User: A lone tryptophan sits in a loop at this site on the target, a bacterial DUF4258 domain-containing protein. What does the site favor in a nanobody?

Target: MKNYQHFHEKIIELAKKHILYTPHAIRQMNSEKRMITTNDVEKVISGGRIIEDYPDDKRGHSCLMHAEINERHIHIVCAPKDNYVAIITAYVPDKEIWSNNFNTRIKK

Starting nanobody: QVQLQESGGGLVQAGDSLRLSCTTSGSIDDDYNRGWFRQAPGEEREFGASINFDDSTYYADSVKGRFTISRDNAKNTVYLQMNSLKAEDTAVYYCAASEDYILTAASGYKYWGQGTQVTVSS

This is the structural model for those sequences.
């Protein structure tokens, strides 16, 4: 059974303390086609869902989260650290490779 | 438009080395994730190796220790160094790229090359 509740609660708790963004995440968020704000990221963390788990990520155990914010879908990849959450990347998922609900990848 | 072109494939003997290259053109930035996949006749395309925007690398167990993925962003090129080749490595090798976060799943890659044949004879 895939139960992310504990991991998600850890991420929420750490995000209240501090959120740090990688330079890559900042570049992706600031692109003209995305314009993803830090407030959007905070809403995905608090109100979204974990849709993929990456325990072997070399940046530490990370996950992919999804939420619909202001009528668009946002994905973030984040990792809980000792005293903060690291935002590895954020993007608007491509409907050519994600399902209509943007929770699962389209098999091809 | 993103275009990927593989090169460096060929026929080699078991135990030999080959280096594959994948050059990109068009509107691509250094933040794309890159991967190498392979497909033997009658099989599904399978993951070989990937390199993320931060140079983190991942390998399938079947190639770990023998294959090395790397990139040169100044040349818009990703390499796959294949050492100690085995007959089971015979396949068409594809490079792939995506803006979306992806580690190993083929279904997450948007852009694909045409493929280059690697044949390892015993």
């Amino acid at each position: 059974m895939k139960n992310y509740q504990h991991f998600h609660e850890k991420i929420i708790e750490l995000a209240k303390k501090h959120i740090l963004y990688t330079p890559h995440a900042i570049r992706q968020m600031n692109s003209e086609k995305r314009m993803i704000t830090t407030n959007d990221v905070e809403k995905v963390i608090s109100g979204g869902r974990i849709i993929e788990d990456y325990p072997d990520d070399k940046r530490g155990h990370s996950c992919l989260m999804h939420a619909e914010i202001n009528e668009r879908h946002i994905h973030i990849v984040c990792a809980p650290k000792d005293n903060y959450v690291a935002i590895i990347t954020a993007y608007v998922p491509d409907k050519e490779i994600w399902s209509n609900n943007f929770n699962t990848r389209i098999k091809k | 438009q993103v275009q990927l072109q593989e090169s460096g494939g060929g026929l080699v003997q078991a135990g030999d080395s080959l280096r594959l290259s994948c050059t990109t053109s068009g509107s691509i930035d250094d933040d794309y994730n890159r991967g190498w996949f392979r497909q033997a006749p009658g099989e599904e395309r399978e993951f070989g190796a990937s390199i993320n925007f931060d140079d983190s690398t991942y390998y399938a167990d079947s190639v770990k220790g023998r294959f090395t993925i790397s990139r040169d962003n100044a040349k818009n090129t990703v390499y796959l160094q294949m050492n100690s080749l085995k007959a089971e490595d015979t396949a068409v090798y594809y490079c792939a790229a995506s803006e979306d976060y992806i580690l190993t799943a083929a279904s997450g890659y948007k852009y694909w090359g045409q493929g280059t044949q690697v044949t390892v004879s015993s």

Expert: All structures and binding effects here are computed, not measured. Numbering runs sequentially along each chain, and each variant is built on and compared with the template, the best design so far.

User: Does the Y32W+D100G variant lose affinity for the target?

Expert: No, it gains predicted affinity and becomes the template. In CDR3, Asp100 rests against target Tyr91, which glycine only grazes. In CDR1, neither Tyr32 nor Trp32 makes a lasting contact, so the contacts leave the gain unexplained.

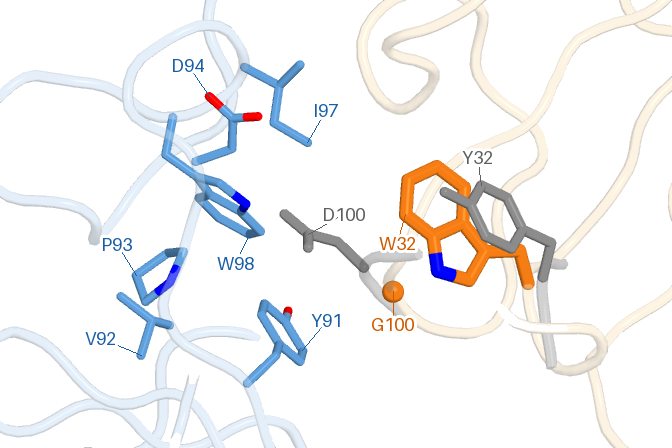
Y32W+D100G near target Tyr91 and Ile97, with old side chains gray, new ones orange and target residues blue. Each close-up shows one of several predicted models, with close polar atoms joined by dashes; the text follows the consensus of the predictions, so the two can differ.

User: Any binding penalty from D31N+F53D?

Expert: Yes, a large predicted penalty. In the template, binder Asp31 hydrogen-bonds to target His24 and pairs with Arg27, while Phe53 in CDR2 lies against target His24 and Ile88. The variant cannot be placed reliably, so the lost charge and lost ring are only suspects.

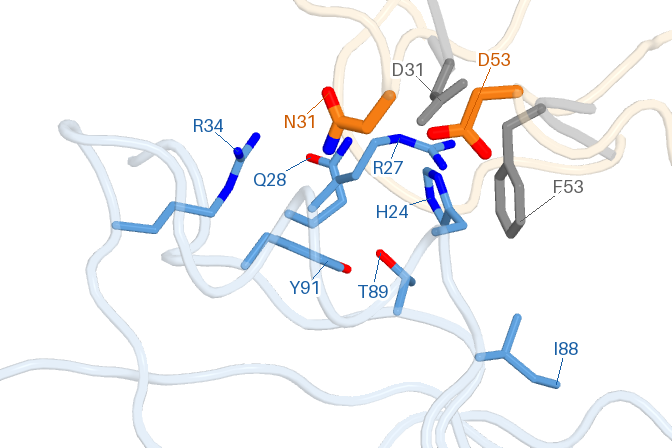
D31N+F53D with target His24, Arg27 and Ile88.

User: True or false: compared with the template, E99Q+K110R changes binding very little.

Expert: False; predicted binding improves greatly, and both CDR3 substitutions are kept. Glu99 forms a salt bridge with target Arg34. Gln99 instead nestles against target Tyr91, Pro93 and Ile97, hydrogen-bonding to Trp98 and the backbone of Val92 and Asp94. Its amide can donate hydrogen bonds, unlike a carboxylate, which may suit this loop.

Binder Lys110 pairs with target Asp94, whereas Arg110 pairs with target Glu96. The pose also shifts, with binder Asp31 trading target Arg27 for Arg34. Neither substitution can take sole credit.

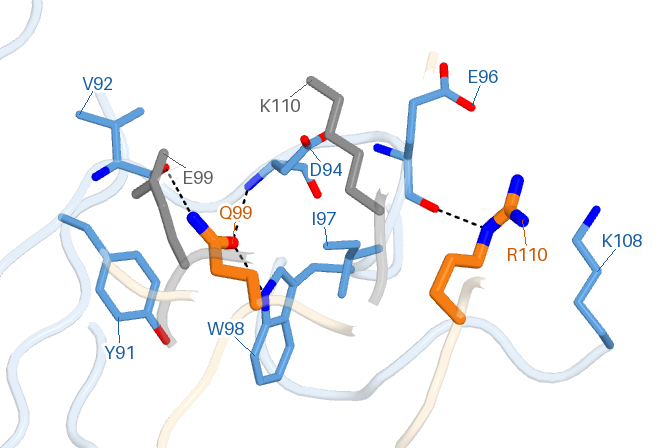
E99Q+K110R with target Val92, Asp94, Glu96 and Trp98.

User: Gain, loss or no change from S56Q?

Expert: A predicted gain, carried forward. Ser56 in CDR2 has no stable partner. Glutamine hydrogen-bonds to target Asp57 and the Lys58 backbone and leans on Arg59, so its longer reach probably helps.

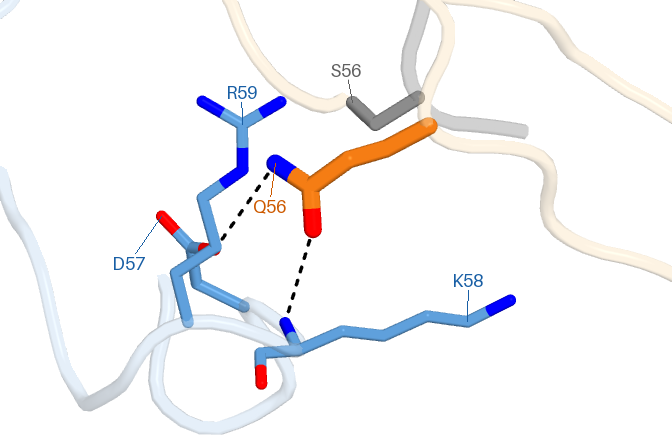
S56Q beside target Asp57, Lys58 and Arg59.

User: Which direction does affinity move with N33A+A106R?

Expert: Upward in the predictions, and both join the template. Neither position 33 in CDR1 nor 106 in CDR3 steadily touches the target before or after, so the contacts offer no reason.

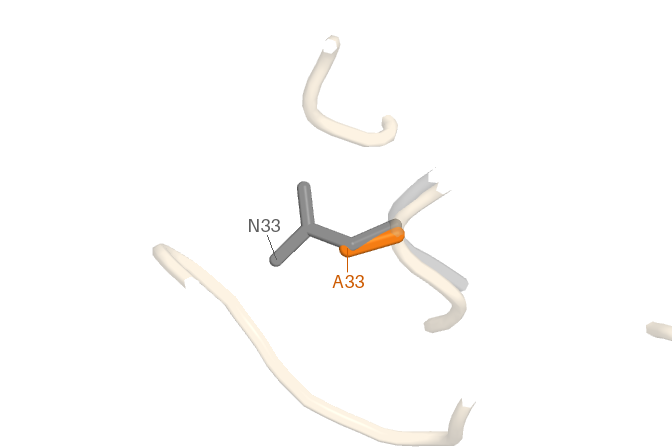
N33A, with no target residue close enough to draw.

User: Label the R110K variant as gain, loss or neutral for binding.

Expert: A predicted loss, so arginine stays. Lysine keeps the charge and lies against target Glu96 and Ile97, but lacks arginine's hydrogen bond to the Glu96 backbone. Binder Asp31 also loses its bond to target His24 and its packing against Thr89 and Tyr91. Either effect could contribute.

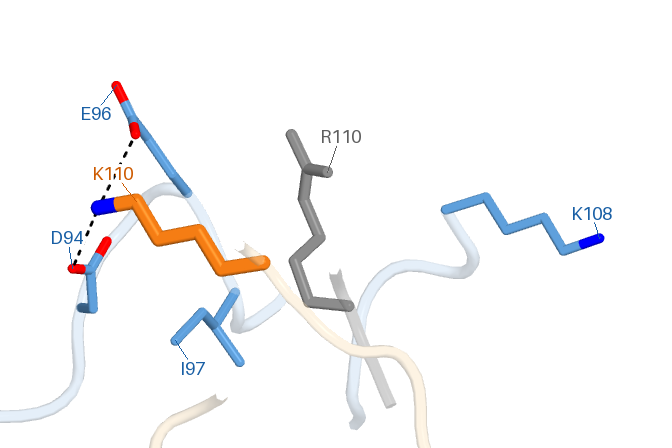
R110K near target Glu96, Ile97 and Lys108.

User: Does the D31H+L103D variant lose affinity?

Expert: Yes, much predicted affinity is lost. Binder Asp31 hydrogen-bonds to target His24, Gln28 and Thr89 and pairs with Arg34. Histidine, larger and without the negative charge, meets target Asp94 instead. In CDR3, Leu103 rests on target Arg105, while aspartate finds no steady partner. Both substitutions may share the blame.

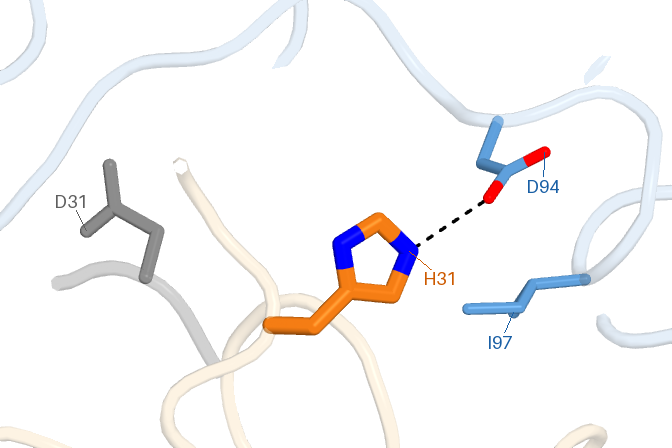
D31H near target Asp94 and Ile97, with the old binder laid onto the new pose.

User: Any binding penalty from D29T+Y111K?

Expert: Yes, a heavy one is predicted. Asp29 in CDR1 supplies a salt bridge to target Arg34, and Tyr111 in CDR3 covers target Ile97. Threonine lacks the charge and lysine the ring, but with no dependable pose their contacts are unknown.

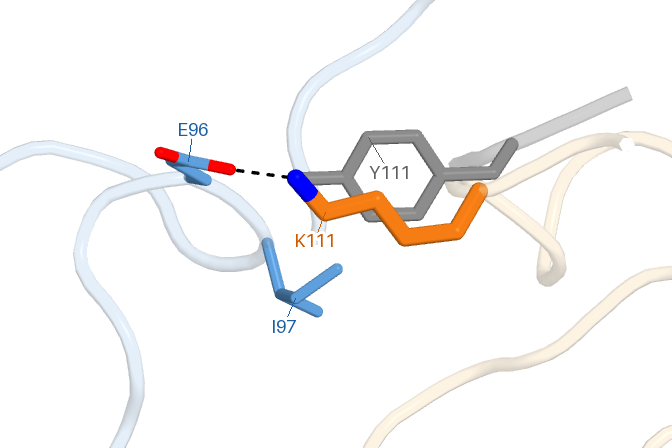
Y111K beside target Glu96 and Ile97.

User: True or false: Y101F+I102L changes binding very little.

Expert: False; modelled binding deteriorates sharply. Tyr101 in CDR3 sits against target Tyr54, Asp57, Val77 and Ile88 and hydrogen-bonds to Asp57 and Arg59. Phenylalanine, lacking the hydroxyl, loses those bonds and the Ile88 contact. Binder Ile102 touches target Tyr54 and Asp57, but the differently branched leucine holds neither. This variant cannot separate the two effects.

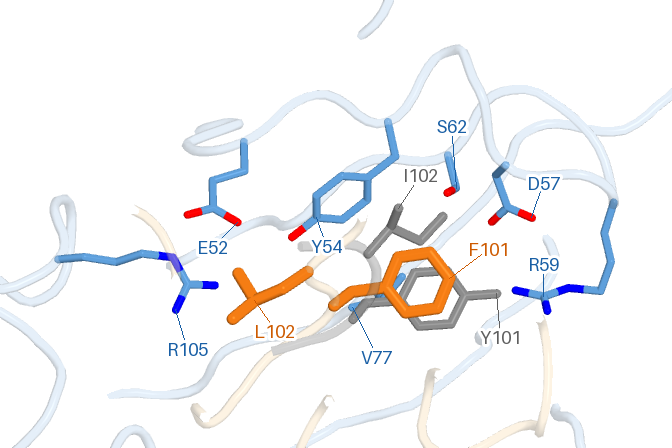
Y101F+I102L with target Tyr54, Asp57, Arg59 and Val77.

User: Gain, loss or no change from D31Y?

Expert: A predicted loss. Tyrosine bonds to target Asp94 and touches Ile97, giving up aspartate's network with target His24, Gln28, Arg34 and Thr89. As with histidine, a ring ends up elsewhere, suggesting that this polar patch suits a small acid.

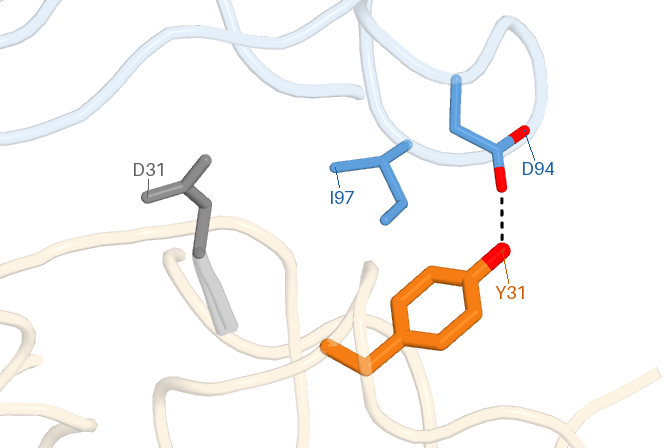
D31Y near target Asp94 and Ile97, with the old binder overlaid on the new pose.

User: Which way does affinity move with T57D+S98E?

Expert: Steeply downward, as computed. In CDR2, aspartate keeps Thr57's backbone bond to target Lys58 and adds a salt bridge to it. In CDR3, Ser98 hydrogen-bonds to target Arg105, whereas glutamate lies against the nonpolar target Ile97. Binder Gln99 also loses its bond to the target Val92 backbone. New salt bridges, including those from binder Arg110 to target Asp94 and Glu96, apparently cannot compensate.

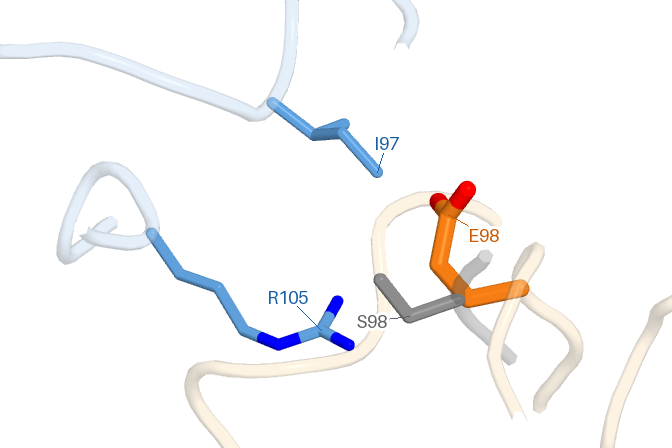
S98E with target Ile97 and Arg105.

User: Label the Q99I variant as gain, loss or neutral.

Expert: A large predicted loss. Of glutamine's contacts, isoleucine retains only the one with target Tyr91. Its hydrocarbon side chain cannot hydrogen-bond to target Trp98 or the backbone of Val92 and Asp94, and binder Asp31 also lets go of target Thr89 and Tyr91. As the only substitution, it ties the loss to position 99, probably through that amide network.

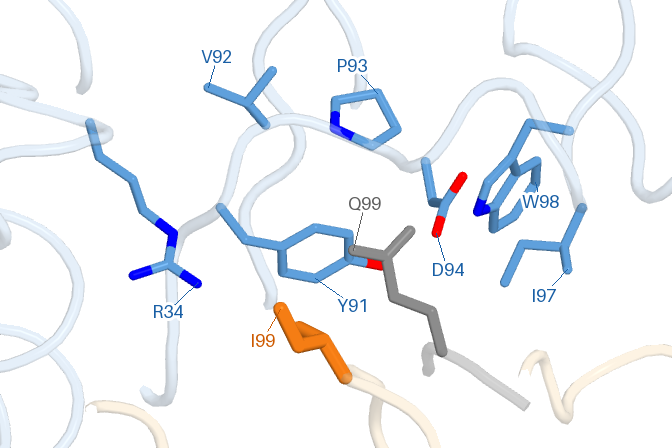
Q99I with target Tyr91, Val92, Asp94 and Trp98.

User: Does the Q99S+G108V variant lose affinity?

Expert: Yes, predicted affinity falls a long way. Serine keeps Gln99's backbone bond to target Arg105 but, though polar, seems too short to reach its other partners. Also in CDR3, Gly108's backbone bond to target Arg105 gives way to packing by valine. Binder Asp31 loses its salt bridge to target Arg34 as well. Either substitution could contribute.

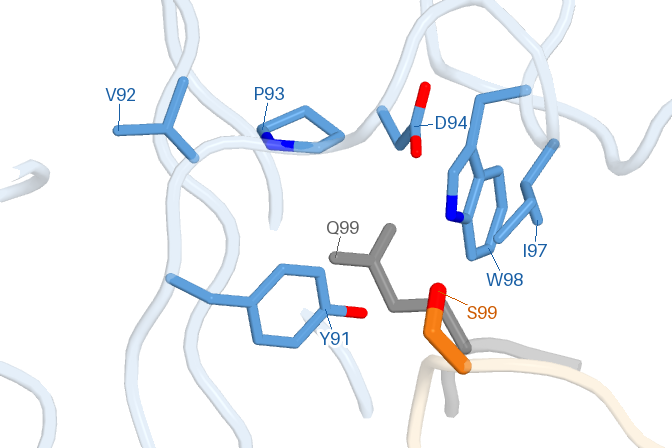
Q99S with target Tyr91, Pro93 and Trp98.

User: Any binding penalty from Y101F+R110K?

Expert: Essentially none is predicted, and no bonus either, so the template stands. Phe101 loses tyrosine's hydrogen bonds but keeps its packing partners, including target Ile88. Lys110 here preserves arginine's bond to the target Glu96 backbone, which may be why the penalty of R110K alone disappears. The hydroxyl looks dispensable in this setting, casting suspicion on I102L in the earlier pair without isolating it.

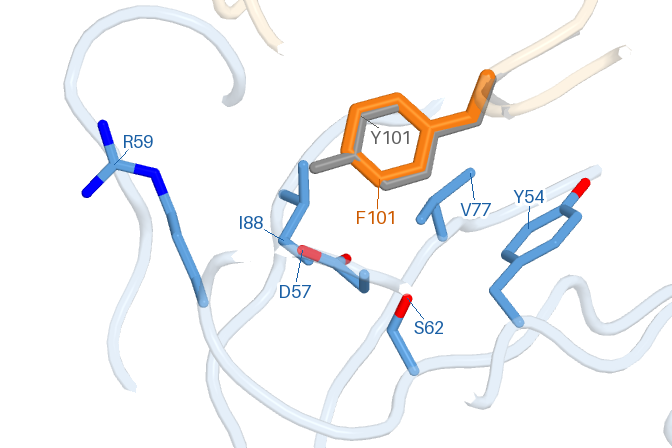
Y101F among target Tyr54, Asp57, Val77 and Ile88.

User: True or false: F53D+Y101G changes binding very little.

Expert: False; computed binding deteriorates badly. Binder Phe53 covers target His24, Ile88 and Thr89, while aspartate makes no lasting contact. Gly101 leaves no ring against target Tyr54, Val77 and Ile88, only brushing Arg59 and Thr89. The pose shifts, plausibly because both aromatic anchors are gone.

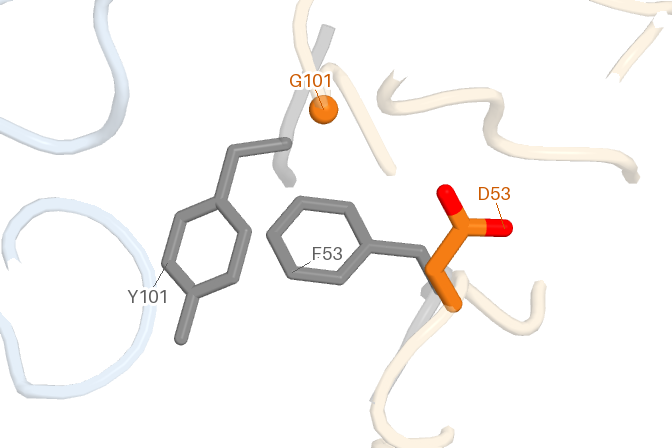
F53D+Y101G, with the old binder laid onto the new pose and no target residue near enough to draw.

User: Gain, loss or no change from W32H+I102V?

Expert: A large predicted loss. Binder Trp32 rests on target Ile97 in the current template, whereas histidine, in a shifted pose, meets target His24, Thr89 and Tyr91. It may displace binder Asp31, which loses its bonds to target His24, Arg34 and Thr89. Meanwhile the shorter Val102 leaves target Tyr54 and Asp57 and just skims Arg105, so the cause may be shared.

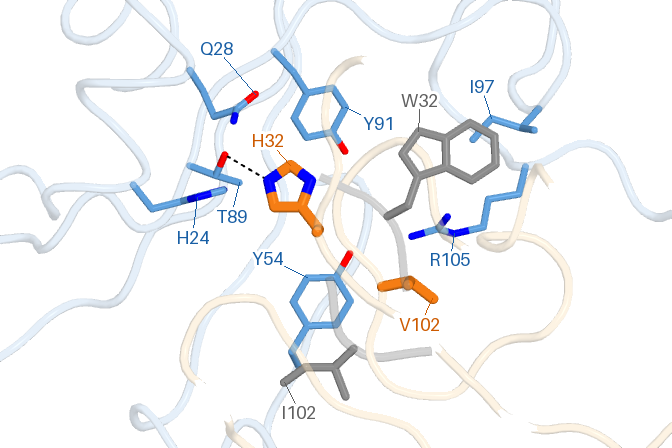
W32H+I102V with target His24, Tyr54, Thr89 and Ile97.

User: Which design comes out best, and what does this target want?

Expert: The best carries Y32W+N33A+S56Q+E99Q+D100G+A106R+K110R. It is predicted to bind far better than the starting nanobody, with a confidently modelled interface.

Its sequence: QVQLQESGGGLVQAGDSLRLSCTTSGSIDDDWARGWFRQAPGEEREFGASINFDDQTYYADSVKGRFTISRDNAKNTVYLQMNSLKAEDTAVYYCAASQGYILTARSGYRYWGQGTQVTVSS

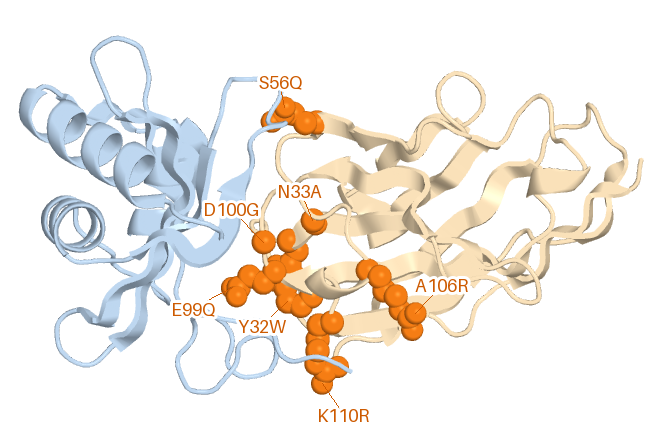
The whole final complex, with the target pale blue, the binder pale orange and side chains that differ from the start as orange spheres.

The predictions favor glutamine at binder position 99, long and polar enough to bond with target Trp98 and the Val92 and Asp94 backbone. At 31 they favor a small acid facing target His24, Gln28, Arg34 and Thr89. Single substitutions support both, along with glutamine at 56 reaching the target Lys58 loop and arginine at 110 beside target Glu96, although lysine is tolerated there alongside Phe101.

Paired substitutions suggest, less firmly, keeping aromatic rings at binder positions 53 and 101 around target Ile88, and isoleucine at 102 against target Tyr54. Similar evidence supports binder Trp32 and Tyr111 on target Ile97, Asp29 by target Arg34, and small residues at 98 and 108 beside target Arg105.

They disfavor rings at 31, a nonpolar or probably a short side chain at 99, and stripping the aromatic anchors. An added salt bridge is no assurance of a predicted gain when existing hydrogen bonds are lost along with it.